Engineer: A phenylalanine on a helix, next to an edge strand, marks this site on the sulfurtransferase complex subunit TusD from Pseudoalteromonadaceae.

The target is: MRYLIMLHGKAWSEQSVLSACQFSEAAIAQGHIIDAIFLYQDGVTNALPNLEISSDELNGQSELLKLHKAFGVPLWLCVTAGVKRGIHETHVEHGFKIAGLAEFAERCSIVDKVIQFK

The starting minibinder is: NRYRKGGILVSPEIEVERFKNYAEIEIRVFLEFPSGEIVEIEMETTSKDPEGAYENALNITDIFATFYAN

Predicted structure:
Amino acid sequence: MRYLIMLHGKAWSEQSVLSACQFSEAAIAQGHIIDAIFLYQDGVTNALPNLEISSDELNGQSELLKLHKAFGVPLWLCVTAGVKRGIHETHVEHGFKIAGLAEFAERCSIVDKVIQFK
Amino acid sequence: NRYRKGGILVSPEIEVERFKNYAEIEIRVFLEFPSGEIVEIEMETTSKDPEGAYENALNITDIFATFYAN
């Protein structure tokens, strides 16, 4: 199956980001495809540069980037949710790409399932 | 309908709301580790096959649970 992941958990103190990464890795190991992880709402905070997350906390950005580097999973953030939170093109960590609703809708029509992690 | 995957007890709670041409699916999974720690994961998805939606949700749960079995 081809999955598109929607993620609105923030970069710190939330299990949902780790859970989404764990699902994605397990799905790939079973021969499924992760089309992308789409960050929206507070999930866009995972794409912020210069995050200072304590080493004894869950670091969602680190987990997402590890998944991206290991398996080539695209990491997108919603342009509208980003702008609302003060995140513009010049404020995006390396490895993340800004996307609009049209791009998201196109991928939704292509994939087999869209799964949202809360 | 709990089951074990490796040392983890997997307890899915699946809610399906069926409509004419699709279903909305909420999956809440409780994972109990040997330590006694419990982790709750919440997922939402849809199905274009309302009758198959519950089985779809079980398959998604099992993919997730397999991560912890290794």

How do they meet?

Analyst: The binder's fourth strand pairs with the target's edge strand around Q116, while its helix sets I60, I63 and F64 against that phenylalanine, target F23. However plausible, all structures and binding effects here are computed, not measured.

Engineer: The first round tries I41Y, in the binder's fourth strand. What happens?

Analyst: Predicted affinity falls. I41 rests against target S19 and F117. Tyrosine may be too bulky there, but the variant has no reliable modelled pose to show it. The start remains the running best.

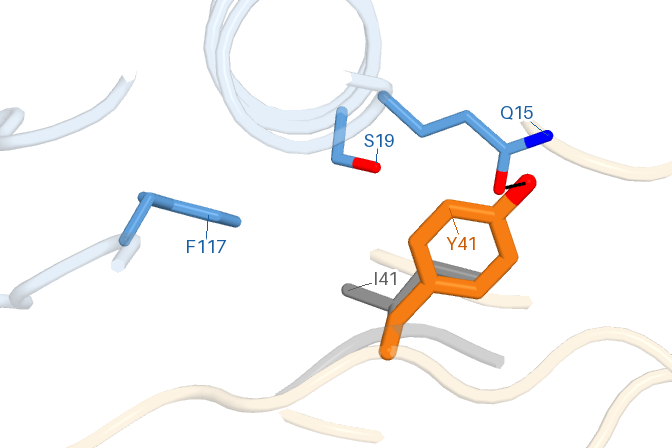
I41Y near target Q15, S19 and F117, with the old side chain gray, the new one orange and target residues blue. The close-ups each come from a single predicted structure, whose polar contacts are dashed; the text counts only contacts that most of the models share.

Engineer: What about S47D+F67G, in the strand and helix?

Analyst: Computed binding goes up sharply, making this the running best. S47 only grazes target K113, whereas the negatively charged D47 forms a salt bridge with it. Glycine gives up F67's packing against target Q22, E25 and A26. The charge pair may help, as may removing a bulky ring, but their shares cannot be separated.

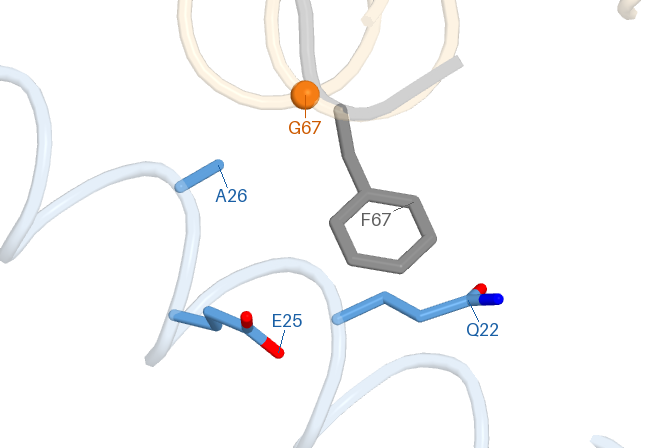
F67G beside target Q22, E25 and A26.

Engineer: And D47E+F64W on that design?

Analyst: Predicted affinity falls steeply. E47 keeps the salt bridge, and W64 keeps contact with target S19 and F23, adding F117 and a hydrogen bond to the S19 backbone. Binder T46, however, loses its backbone hydrogen bond to target K113. Either larger side chain might disturb the fit.

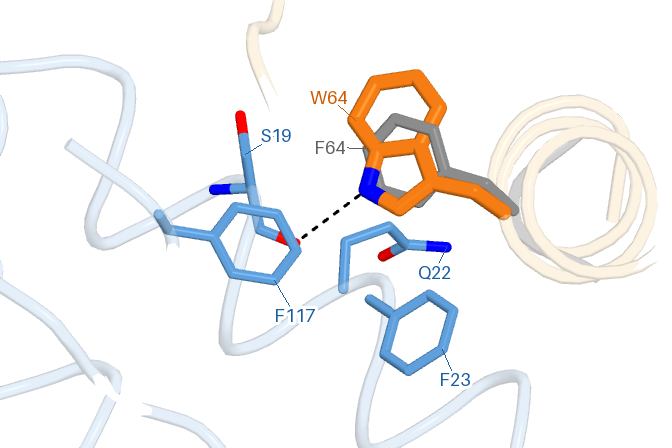
F64W among target S19, Q22, F23 and F117.

Engineer: How does I63T+Y68T, both in the helix, fare?

Analyst: Computed binding goes far down. The smaller, more polar T63 still meets target F23, A26 and A27 but loses Y3, Q30 and H32. T68 forfeits tyrosine's packing and hydrogen bond with target Q22. Both losses could contribute.

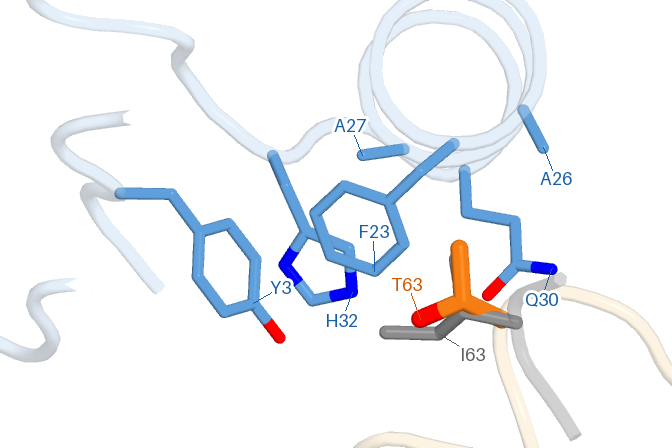
I63T with target Y3, F23, A26, A27, Q30 and H32.

Engineer: What does T45E do in the strand?

Analyst: It brings a large fall in predicted affinity. T45 lies against target I115 and hydrogen-bonds to the V114 backbone. The variant cannot be placed with confidence, though a charge beside that hydrophobic isoleucine is plausibly costly.

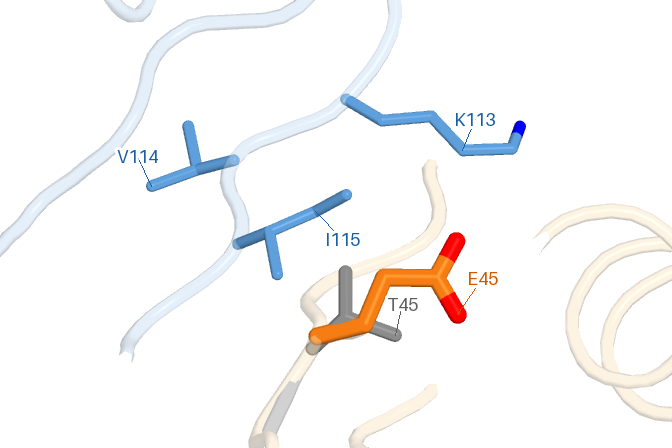
T45E beside target K113, V114 and I115.

Engineer: And D47Y?

Analyst: Computed binding drops heavily. Neutral tyrosine cannot replace aspartate's salt bridge to target K113. That is a likely cause, although there is no dependable pose to inspect.

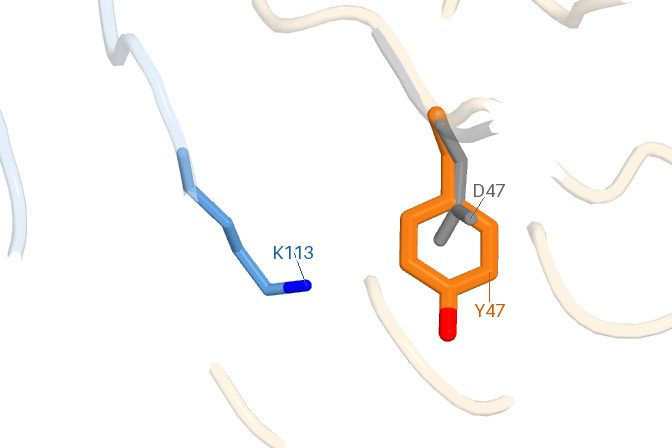
D47Y next to target K113.

Engineer: What follows from T66H, on the helix?

Analyst: Predicted affinity falls. T66 sits against target Q30, which histidine hardly reaches. The compact threonine apparently fits that surface better.

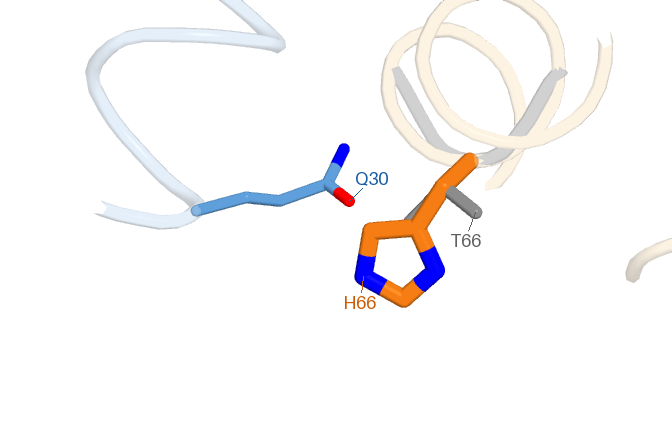
T66H next to target Q30.

Engineer: How about the helix pair I60L+Y68T?

Analyst: Computed binding goes down. L60 keeps target F23 and I115 and trades K113 for Y3, while T68 again loses target Q22. Both pairs containing Y68T fare worse, which casts suspicion on it without isolating it.

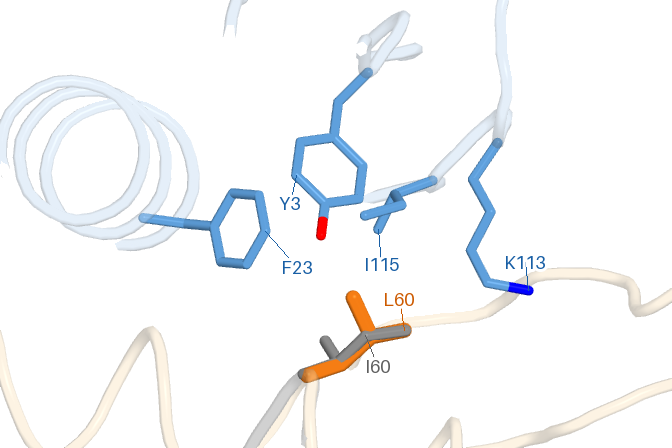
I60L among target Y3, F23, K113 and I115.

Engineer: What does the round with T45V give?

Analyst: Predicted affinity rises greatly, and T45V joins S47D+F67G in the running best. Valine replaces threonine's hydroxyl with a methyl, keeping contact with target I115 but surrendering the hydrogen bond to V114. Binder T46 now pairs backbone to backbone with target V114 instead of bonding to K113. A nonpolar side chain of similar shape seems to let the strands pair better.

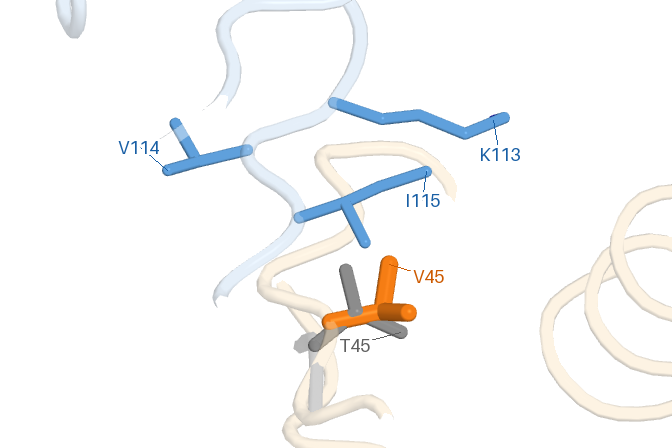
T45V beside target K113, V114 and I115.

Engineer: And D47E, now by itself?

Analyst: Computed binding goes down. Both acids form the salt bridge with target K113, but with glutamate, binder K48 loses its backbone pairing with target D112, and binder Y68 its hydrogen bond to target Q15. The extra methylene may shift the end of the strand, so length appears to matter alongside charge.

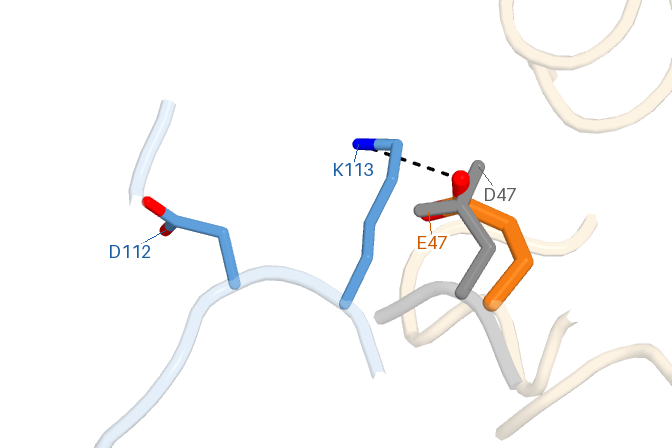
D47E near target D112 and K113.

Engineer: What about V45Q?

Analyst: Predicted affinity falls a long way. Glutamine loses valine's packing on target I115 and only brushes K113 and V114. Binder K48 also unpairs from target D112. A long polar side chain seems ill suited here, as T45E suggests too.

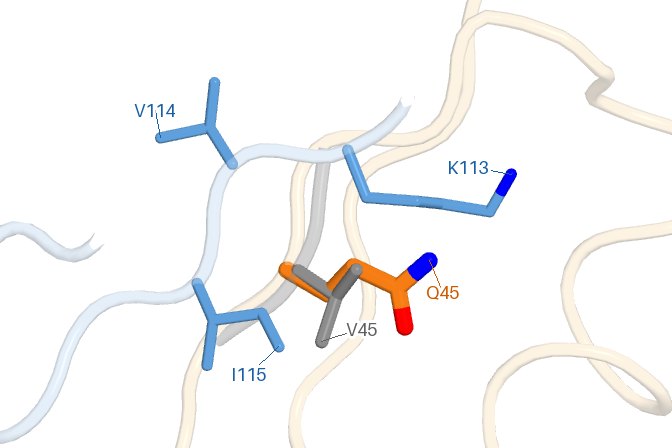
V45Q beside target K113, V114 and I115.

Engineer: And V45F?

Analyst: Computed binding goes down sharply. The ring contacts target I115 and K113, but binder T46 and K48 lose hydrogen bonds to the target backbone, at V114 and at C108 and S109 respectively. Being hydrophobic is apparently not enough, since bulk may wedge the strands apart.

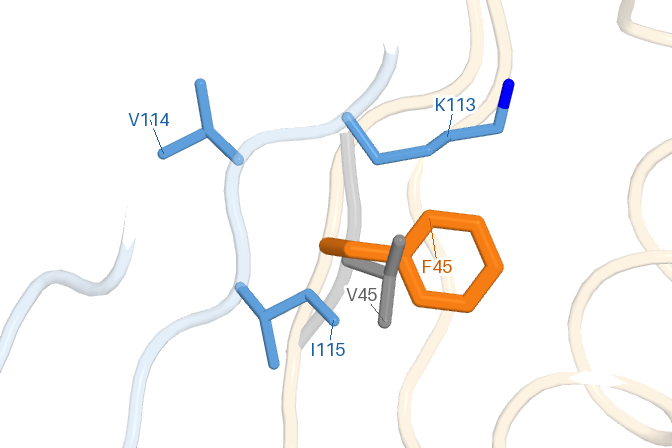
V45F beside target K113, V114 and I115.

Engineer: Back on the helix, what does Y68F do?

Analyst: Predicted affinity holds about steady. In the running best, Y68 hydrogen-bonds to target Q15 and S19 and leans on Q22. Phenylalanine keeps only the packing, which suggests the hydroxyl adds little, perhaps because water can satisfy the same partners.

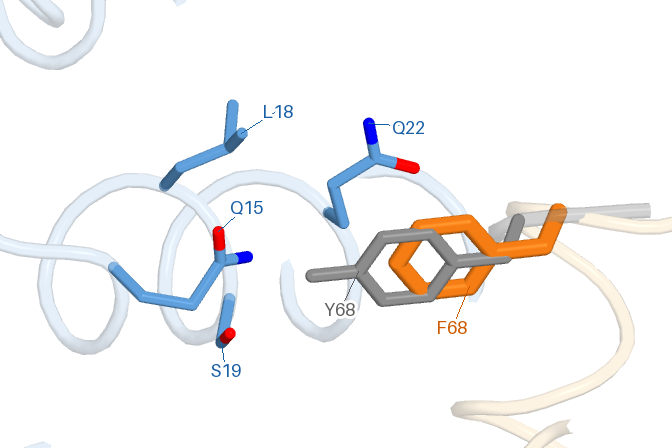
Y68F with target Q15, L18, S19 and Q22.

Engineer: And Y68H?

Analyst: Computed binding is essentially unchanged. Histidine stays against target Q22 and hydrogen-bonds to it in place of Q15 and S19. A ring on that glutamine is what these variants share. Y68 stays.

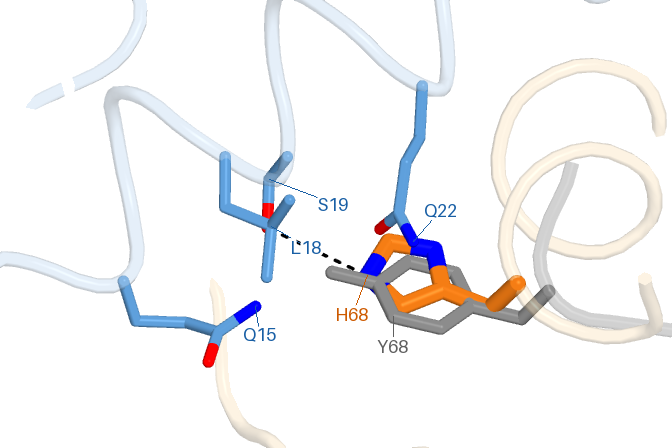
Y68H with target Q15, L18, S19 and Q22.

Engineer: How does the helix mutation F64L fare?

Analyst: Predicted affinity rises strongly, and F64L enters the running best. Leucine touches target S19 and F23 just as phenylalanine does, so its own contacts don't explain the gain. Elsewhere, binder K48, T66 and Y68 gain packing on target V111, A26 and L18 respectively. The smaller side chain may let the binder settle more snugly.

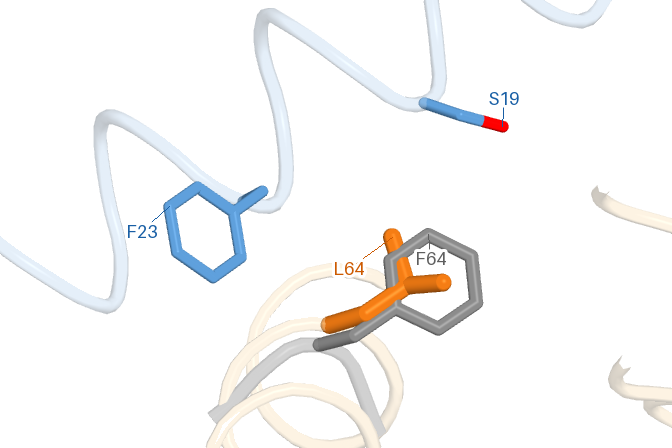
F64L against target S19 and F23.

Engineer: What about E44Y, in the strand?

Analyst: Computed binding stays level. Tyrosine loses the salt bridge to target K118 but still lies against that lysine and keeps the backbone pairing with target Q116. This charge pair looks dispensable.

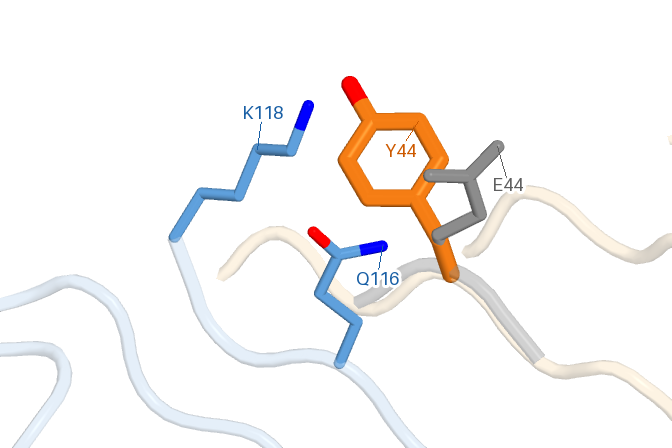
E44Y near target Q116 and K118.

Engineer: And E44Q+D49Y, which reaches into the following loop?

Analyst: There is little change in predicted affinity. Q44 likewise loses only the salt bridge. Where D49 skims target K113, Y49 meets target M1 and D112 and hydrogen-bonds to the latter. The added contacts bring no net benefit in this pair, and neither mutation is kept.

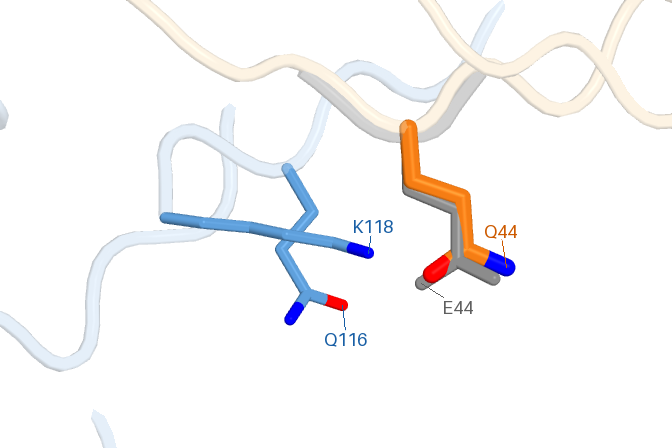
E44Q near target Q116 and K118.

Engineer: What does E44Y+I60L give?

Analyst: Computed binding is about the same. Y44 behaves as before, and L60 covers target Y3, F23 and I115, as I60 does in this design. Since E44Y alone is neutral, either isomer seems acceptable at position 60. The running best stands.

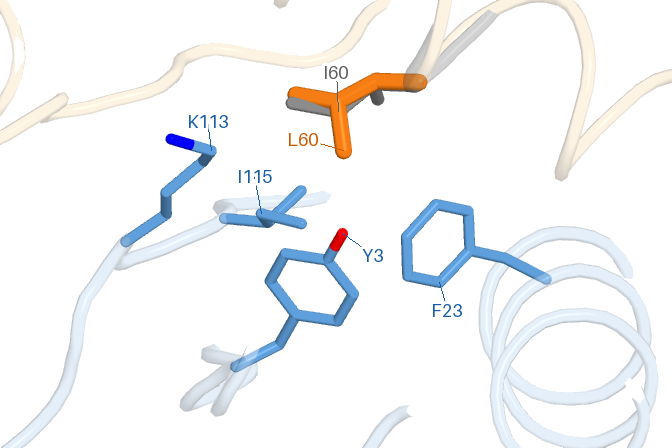
I60L among target Y3, F23, K113 and I115.

Engineer: And I63F, on the helix?

Analyst: Predicted affinity hardly moves, so I63 stays. Phenylalanine keeps target F23, A26 and A27 and extends to Q30 and H32, but binder L64 loses touch with target F23. Gain and loss may cancel.

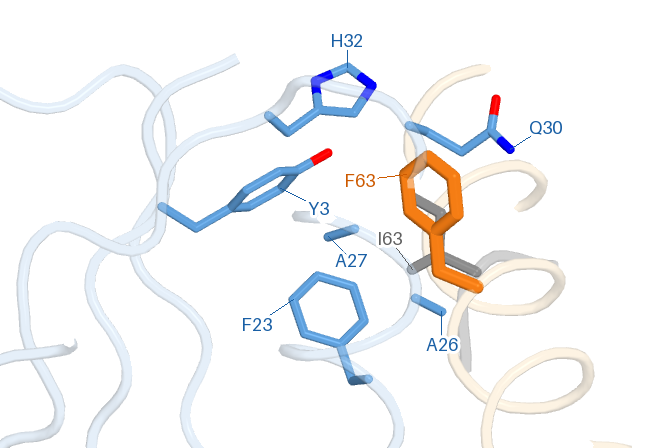
I63F with target Y3, F23, A26, A27, Q30 and H32.

Engineer: Which design comes out best overall?

Analyst: The one with T45V+S47D+F64L+F67G. Its predicted affinity is far above the start's, and its interface is modelled with confidence.

Its sequence is: NRYRKGGILVSPEIEVERFKNYAEIEIRVFLEFPSGEIVEIEMEVTDKDPEGAYENALNITDILATGYAN

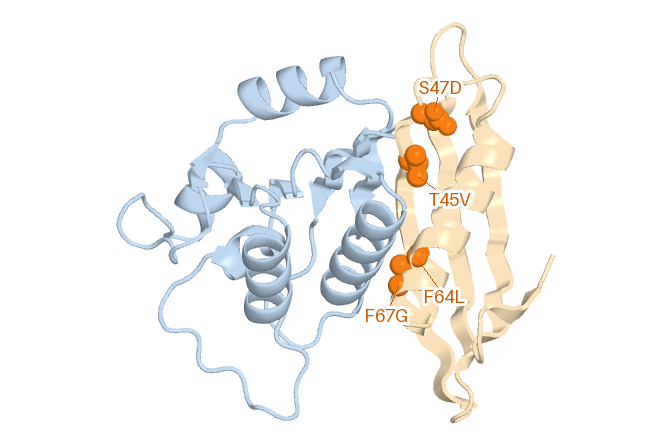
The final complex, target pale blue and binder pale orange, with side chains that differ from the start as orange spheres.

Engineer: So what does this target want from a binder?

Analyst: The predictions favor an unbroken edge pairing, with the backbones of binder 44, 46 and 48 bonded to target Q116, V114 and D112. Along it, binder I41 and M43 cover target F117, a compact nonpolar valine at 45 meets target I115, and a short acid at 47 reaches target K113.

On the binder helix, they favor hydrophobic side chains at 60, 63 and 64 around target F23, with leucine preferred at 64. Threonine suits 66, and a ring at 68 suits target Q22. Glycine at 67 is supported only together with S47D, while position 44 tolerates losing its charge.

They disfavor tyrosine at binder 41, charge, polarity or bulk at 45, a longer acid or tyrosine at 47, and histidine at 66. Tryptophan at 64 and threonine at 63 or 68 are suspect, though seen only in paired mutations. Overall, the predictions favor side chains sized to preserve the strand pairing over ones that simply touch more of the target.